# A nanobody against a helix and strand edge of tropinone reductase I

How does a binder grip a surface on which leucines lie among charged and polar side chains? Covering a leucine releases ordered water, but covering a polar group costs it hydrogen bonds that the binder may need to replace. This site on tropinone reductase I, from Pentapetalae, poses both problems at once. All structures and binding outcomes described here come from computer prediction, and none has been measured.

The target sequence, possibly one domain of the protein, is: MAEAKINLGDRWSLKGLTALVTGGSRGIGHAIVEELARSGAVVHTCSRSQRDLHERLLEWESKGLKVTGSVCDLISRDEREKLMETVSSAFDGKLNILVSLAPY

The starting nanobody is: QVQLVETGGGLVQAGGSLRLSCAASGNISGIEDMGWFRQAPGKQRELVAAIFIDGSIIYADSVKGRFTISRDNTKGSVYLQMNSLKPEDTAVYYCAAIVLDGGDIFKIYWGRGTQVTVSS

Backbone model:
């Protein structure tokens, strides 16, 4: 897993970068997905609720944001591992940004 | 791949009705949700209505009570009945589908759009 650092001279551009935001269908994860996508990143996110995820995907499309998603219960180790395989395959192994939001 | 084709657009007087249809082709077994967006000149595309695979429906506030979405899952088709049309409903209407694509990733596919023009 790779982490990219944003150059201060780029004026907040993330064009060309890939990101995974776990738990992006609501709360702070939702806001982070939007900010990364508005900055030009290609974002993948996940939610344990398919219905919530789908509604967010429609919302992001209406805003012109490039976001994809998958269903994942982050409590499950097997599902987290599958998520990482899916993301790695989708991004050709080039995950630049990972935002892992684990609820307490 | 999924291809979406809209029909049913046209010119109608205010207060009139139109029915939009959208037919899906290709690998339609992966279609989960379907919906309608619209885009007026100089404006951002906005969600009009969506019908989810669990049967739930959402509408934009501006069309509630006037528009009705329905679908035929066996044909991969979605419909939009538009009643009591207003000039502000003038837009290109796009069919959209959320599809479970290879790798268990949900993606949205778009139709080419159909023009709806409501004259006052």
């Amino acid at each position: 897993m790779a982490e990219a650092k944003i150059n201060l001279g780029d004026r907040w551009s993330l064009k060309g970068l890939t990101a995974l935001v776990t738990g992006g269908s609501r709360g702070i994860g939702h806001a982070i997905v939007e900010e990364l996508a508005r900055s030009g990143a290609v974002v993948h996110t996940c939610s344990r609720s398919q219905r919530d995820l789908h509604e967010r995907l429609l919302e992001w499309e209406s805003k012109g944001l490039k976001v994809t998603g998958s269903v994942c219960d982050l409590i499950s180790r097997d599902e987290r591992e599958k998520l990482m395989e899916t993301v790695s395959s989708a991004f050709d192994g080039k995950l630049n940004i990972l935002v892992s939001l684990a609820p307490y | 791949q999924v291809q979406l084709v809209e029909t049913g657009g046209g010119l109608v007087q205010a207060g009139g009705s139109l029915r939009l249809s959208c037919a899906a082709s290709g690998n339609i077994s992966g279609i989960e949700d379907m919906g309608w967006f619209r885009q007026a000149p100089g404006k951002q595309r906005e969600l009009v209505a969506a019908i989810f695979i669990d049967g739930s429906i959402i509408y934009a506030d501006s069309v509630k009570g006037r528009f009705t979405i329905s679908r035929d899952n066996t044909k991969g088709s979605v419909y939009l009945q538009m009643n009591s049309l207003k000039p502000e409903d003038t837009a290109v209407y796009y069919c959209a589908a959320i599809v479970l694509d290879g790798g268990d990733i949900f993606k949205i596919y778009w139709g080419r759009g159909t023009q709806v023009t409501v004259s006052s």

Residues are numbered sequentially along each chain, without an antibody numbering scheme. The site comprises a target helix running through Q50 to K63, strand residues H44 and T68 to V71, and another helix bearing K82 and T86. The nanobody meets it with its framework and its three binding loops, CDR1, CDR2 and CDR3. Each variant is made from, and compared with, the best design so far, called the template.

## The helix face around H54

The replacement I98V, in CDR3, gives a poorer predicted binder. Isoleucine here rests against the target's H54 and L58. Valine reaches both despite being a carbon shorter, but the binder's F106 loses contact with target V71. The smaller side chain may fill the space less snugly, and the starting design remains the template.

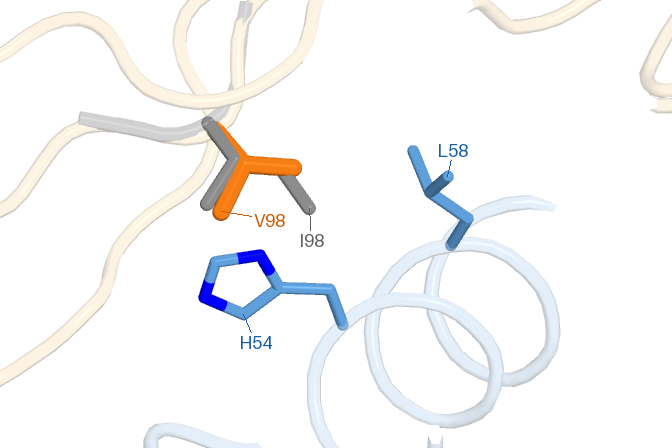
I98V beside target H54 and L58, with the old side chain in gray, the new one in orange and target residues in blue. Only one of the repeated predictions is pictured each time, with dashes for its possible hydrogen bonds; the description keeps to bonds found in a majority of the models.

With E32T, in CDR1, the modelled interface improves. Glutamate hydrogen-bonds to target Q50 and lies against H54, whereas threonine keeps only the H54 contact. Elsewhere, the backbone of binder D104 gains a hydrogen bond to target S70. The bond to Q50 is thus dispensable, perhaps because it does not repay the cost of restraining a long, charged side chain. E32T enters the template.

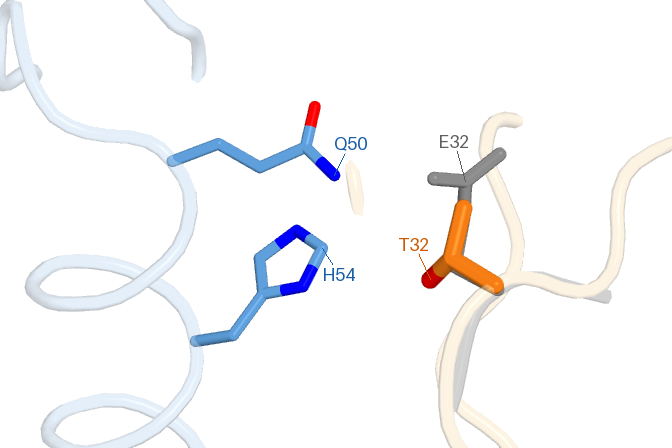
E32T with target Q50 and H54.

F52Y, in CDR2, is far inferior by the score. Phenylalanine stretches along the target helix over R51, H54, E55 and L58, but tyrosine retains only R51, and binder F106 parts from target V71. The added hydroxyl probably finds no room or partner, displacing the ring.

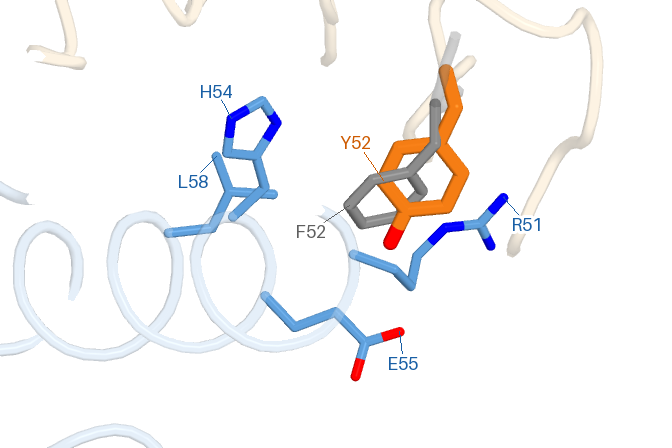
F52Y with target R51, H54, E55 and L58.

When I98V is tried on the template carrying T32, the modelled interface deteriorates again. Valine still touches target H54 and L58, and binder F106 again loses V71. The same result in two backgrounds suggests that isoleucine's extra carbon helps seat CDR3, so I98 stays.

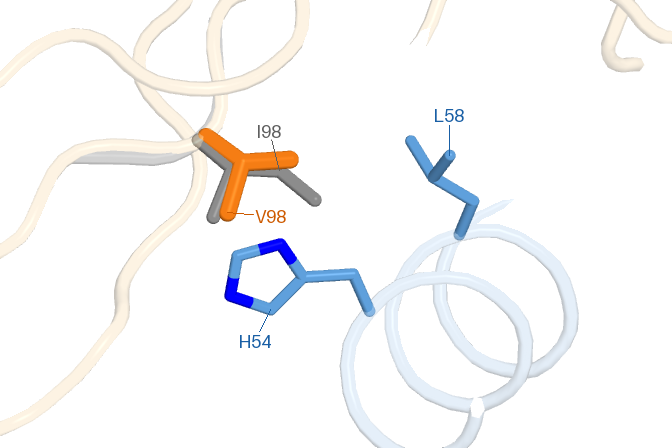
I98V with target H54 and L58.

I53P, in CDR2, makes a much poorer predicted binder. The isoleucine only grazes target Q50, yet with proline the complex cannot be placed reliably. So little direct contact cannot explain the result. Proline restricts the backbone and removes an amide hydrogen, which may distort the loop that carries F52.

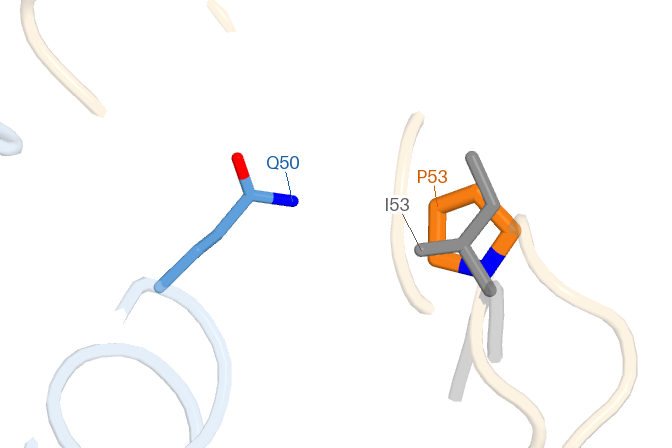
I53P near target Q50.

## CDR3 and CDR1 across the helices and strands

D104W, in CDR3, leaves the score essentially unchanged. Aspartate forms a salt bridge with target K82 and a backbone hydrogen bond to S70. Tryptophan keeps the backbone bond and spreads over S70, C72, E79, K82, L83 and T86, while binder F106 loses target L53. The new buried surface may simply offset the lost charge pair and packing. The template keeps D104.

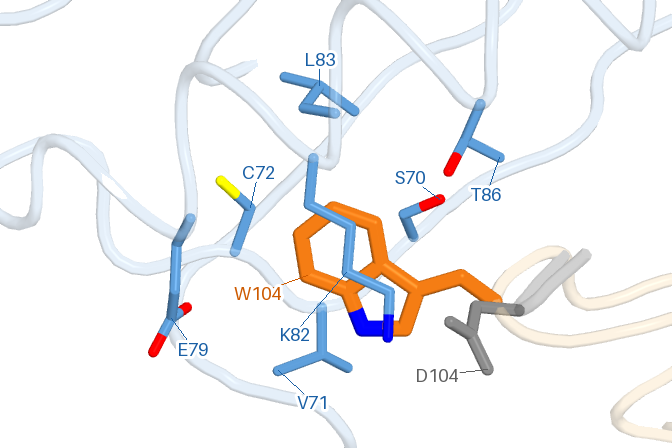
D104W with target S70, C72, E79, K82, L83 and T86.

The modelled interface deteriorates sharply with I108S, also in CDR3. Isoleucine covers the target's L57, L58 and E61, while serine reaches only E61. Binder F52 also comes away from H54 and L58, and new contacts of binder K107 with T68 and W110 with S62 do not compensate. A small polar side chain probably leaves the leucines poorly covered and lets the nanobody shift.

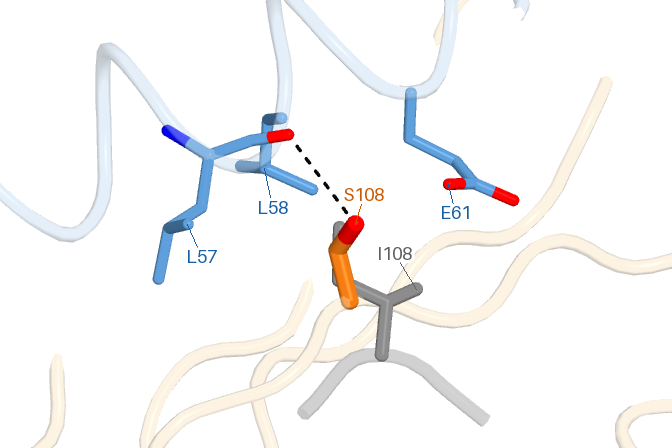
I108S with target L57, L58 and E61.

D33Y, in CDR1, is likewise far inferior by the score. Aspartate hydrogen-bonds to target H54; tyrosine gives up that bond and lies against H54 and L58. Binder T32 picks up a hydrogen bond to H54, and F106 gains contacts with L57 and S70. However, binder F52 loses E55 and L58, and framework F37 loses S62. The large ring appears to crowd its neighbors off the helix.

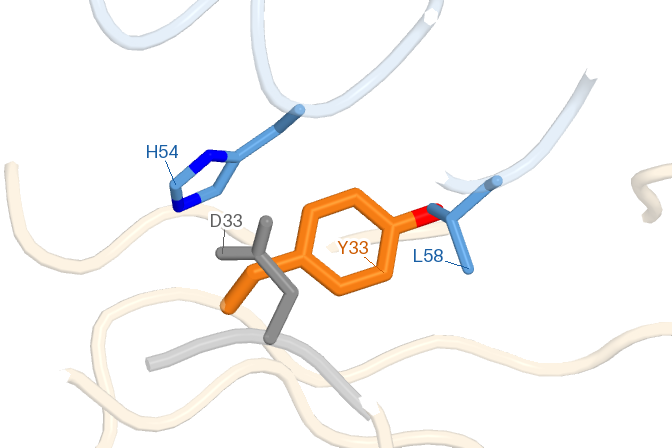
D33Y with target H54 and L58.

I105S, in CDR3, yields a poorer predicted binder. Isoleucine sits between target H44, T68 and T86, where the strands meet a helix. Serine merely brushes these and nearby G69 and S70. Although the target residues are polar, their ring face and methyl groups offer surfaces that a larger hydrocarbon side chain probably fits better.

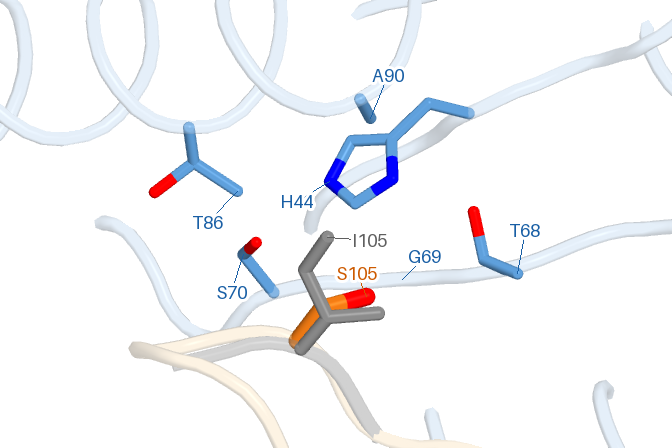
I105S with target H44, T68, G69, S70 and T86.

With F106N, next along the loop, the modelled interface deteriorates greatly. Phenylalanine nestles among target Q50, L53, H54 and V71, and its backbone pairs with that of G69. Asparagine preserves the pairing and adds hydrogen bonds to H54 and the G69 backbone, but loses Q50, L53 and V71. The extra bonds apparently cannot replace a ring filling the space between helix and strand.

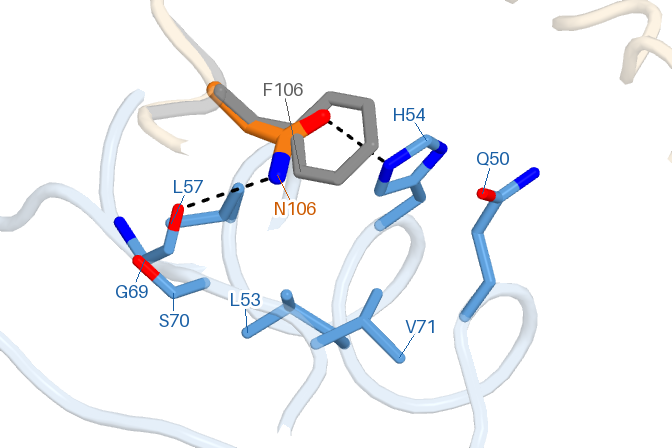
F106N with target Q50, L53, H54, G69 and V71.

## The helix from R51 to L58

F52I is far inferior by the score. Phenylalanine's contacts with target R51, H54, E55 and L58 give way to a complex with no dependable predicted arrangement, so there are no new contacts to interpret. Hydrophobicity alone does not suffice; isoleucine, branched close to the backbone, may have the wrong shape or reach.

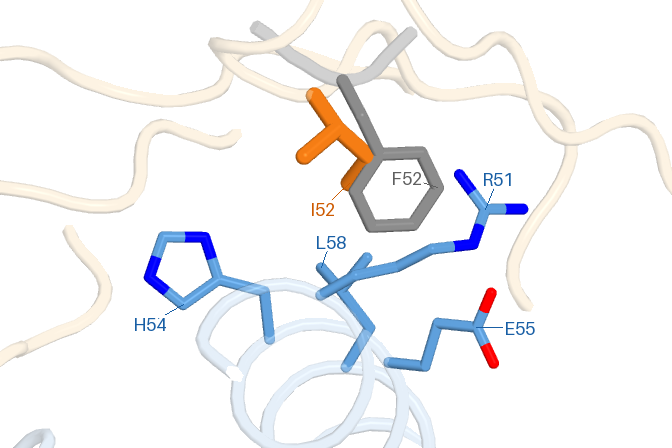
F52I with target R51, H54, E55 and L58.

I98S produces a much poorer predicted binder. Where isoleucine rests on target H54 and L58, serine leaves the nanobody without a reliable placement. Taken with valine, this suggests that the penalty grows as nonpolar bulk is removed from position 98.

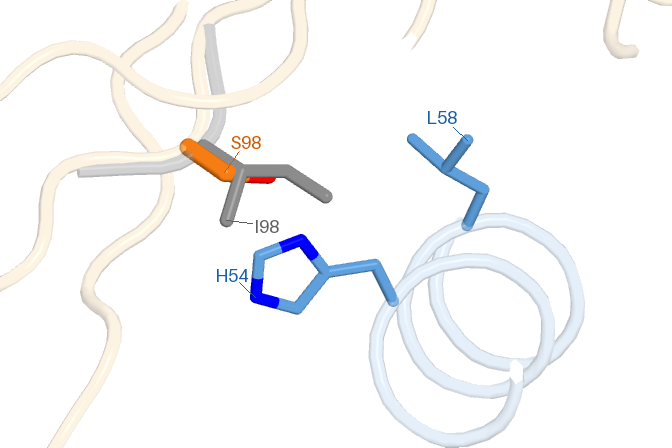
I98S, laid onto the earlier design's pose, with target H54 and L58.

D33T is superior by the score. Threonine keeps the hydrogen bond to target H54, though not aspartate's packing against it, and framework L47 gains contact with target L58. A compact, neutral side chain may satisfy the histidine at a lower cost of shedding water than aspartate, and without the crowding suggested for tyrosine. The template now carries E32T+D33T.

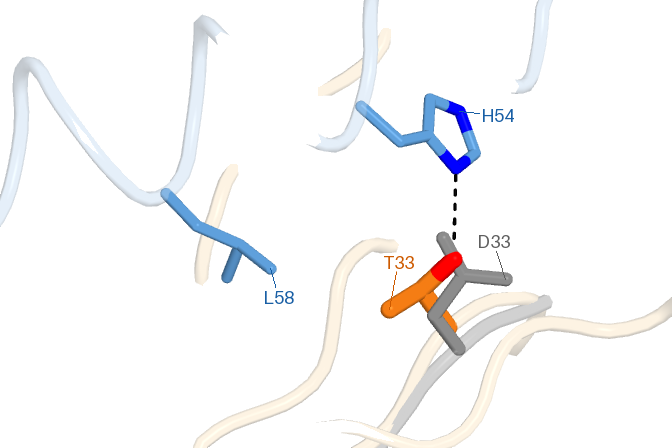
D33T with target H54 and L58.

F52D causes the modelled interface to deteriorate severely. Aspartate forms a salt bridge with target R51 but gives up phenylalanine's contacts with H54, E55 and L58, and binder L47 loses L58 as well. The charge pair seems a poor exchange for covering the helix, and nearby E55 may repel the new carboxylate.

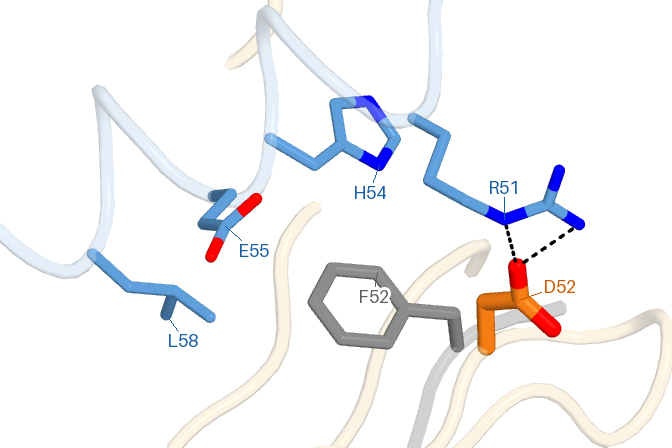
F52D with target R51, H54, E55 and L58.

## The CDR3 loop and the CDR2 contact with the helix

G103Y, in CDR3, is neither a better nor a poorer predicted binder. Glycine's backbone hydrogen-bonds to target T86, whereas tyrosine leans on S89. That hydrogen bond disappears, as does the one from the binder's D104 backbone to S70. This part of the loop seems able to trade one kind of contact for another, and G103 is retained.

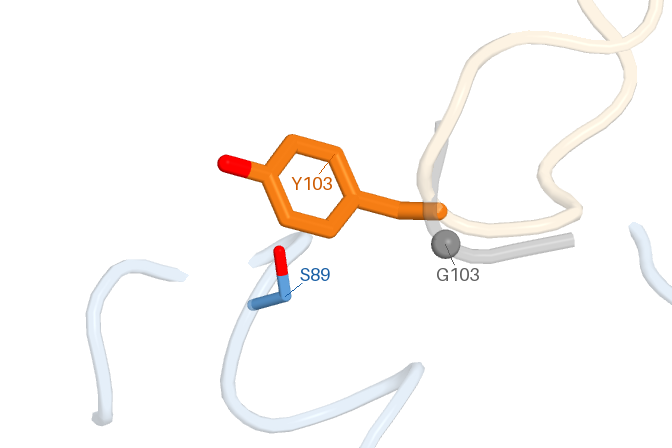
G103Y with target S89.

I108P is inferior by the score. Like serine, proline keeps target E61 but loses L57 and L58. Binder I98 now reaches L57, F106 packs against G69 and K107 meets T68, while L47 loses L58 and W110 loses its hydrogen bond to E61. The penalty is milder than with serine, possibly because proline remains nonpolar and I98 takes over some of the leucine coverage.

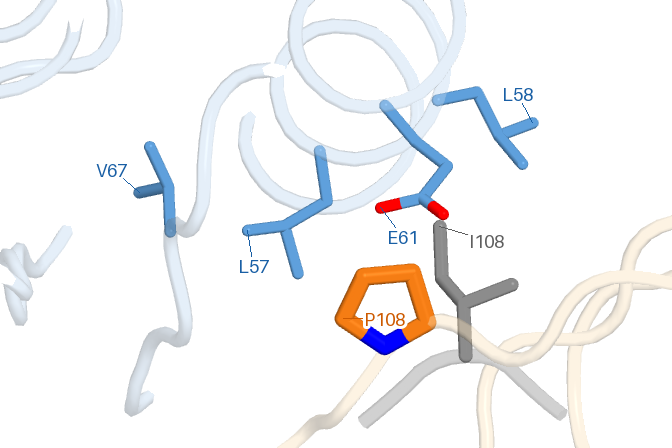
I108P with target L57, L58 and E61.

The modelled interface holds about level with F106Y. Tyrosine preserves phenylalanine's contacts with target Q50, L53 and H54 and the backbone pairing with G69. It adds a hydrogen bond to Q50 and packing against G69 and V71. Alongside the asparagine result, this suggests that the ring is what matters, with the hydroxyl tolerated. F106 stays in the template.

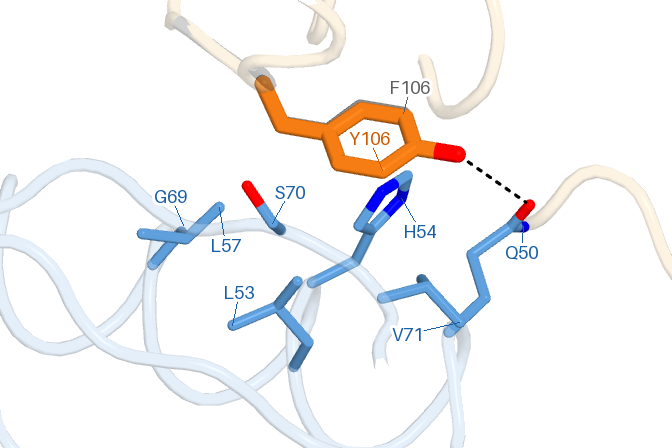
F106Y with target Q50, L53, H54, G69 and V71.

F52Q is roughly equal to the template by the score. Glutamine gives up target E55 and L58, but lies against R51 and H54 and hydrogen-bonds to the R51 backbone. Binder S56 gains packing with R51, and I58 with E55. Meanwhile, binder I108 loses L57, and the hydrogen bonds from G103 to T86 and W110 to E61 are lost. Position 52 therefore need not be aromatic. Phenylalanine and glutamine both touch R51 and H54, whereas tyrosine and aspartate miss H54, so spanning that pair may be the requirement. The template keeps F52.

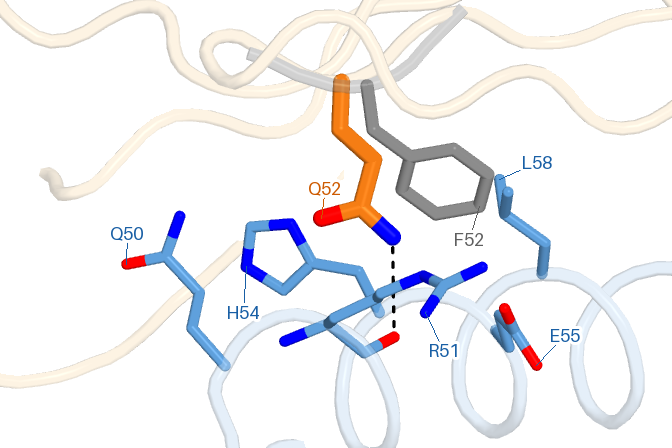
F52Q with target R51, H54, E55 and L58.

## What the site asks of a binder

The best design carries E32T+D33T. It is a better predicted binder than the starting nanobody, and its interface is modelled with moderate confidence.

Its sequence is: QVQLVETGGGLVQAGGSLRLSCAASGNISGITTMGWFRQAPGKQRELVAAIFIDGSIIYADSVKGRFTISRDNTKGSVYLQMNSLKPEDTAVYYCAAIVLDGGDIFKIYWGRGTQVTVSS

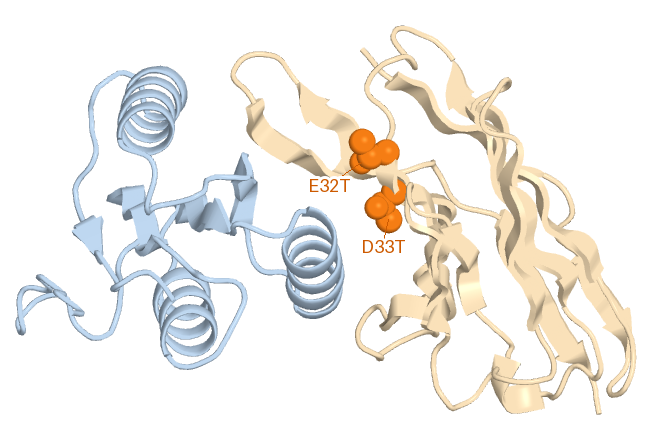
The whole final complex, with the target in pale blue, the binder in pale orange and side chains that differ from the start as orange spheres.

The predictions favor nonpolar cover for the target helix around H54, L57 and L58. Isoleucine is preferred at binder positions 98 and 108, and also at 105, against target H44, T68 and T86. Position 106 calls for an aromatic ring, phenylalanine or tyrosine, with its backbone paired to target G69. Position 52 is best served by phenylalanine or glutamine, each reaching both R51 and H54.

Beside H54, the predictions favor small, neutral threonines at binder positions 32 and 33, with the latter supplying a hydrogen bond. Positions 103 and 104 accept large aromatic side chains without a clear gain. Framework F37, L47 and W110 also touch the helix, though none is tested by replacement.

The changes to avoid are shortening the isoleucines at 98, 105 and 108, placing proline at 53 or 108, crowding position 33, and putting tyrosine, isoleucine or aspartate at 52. In these models, the new salt bridge at 52 and the extra hydrogen bonds at 106 do not make up for the close packing they displace.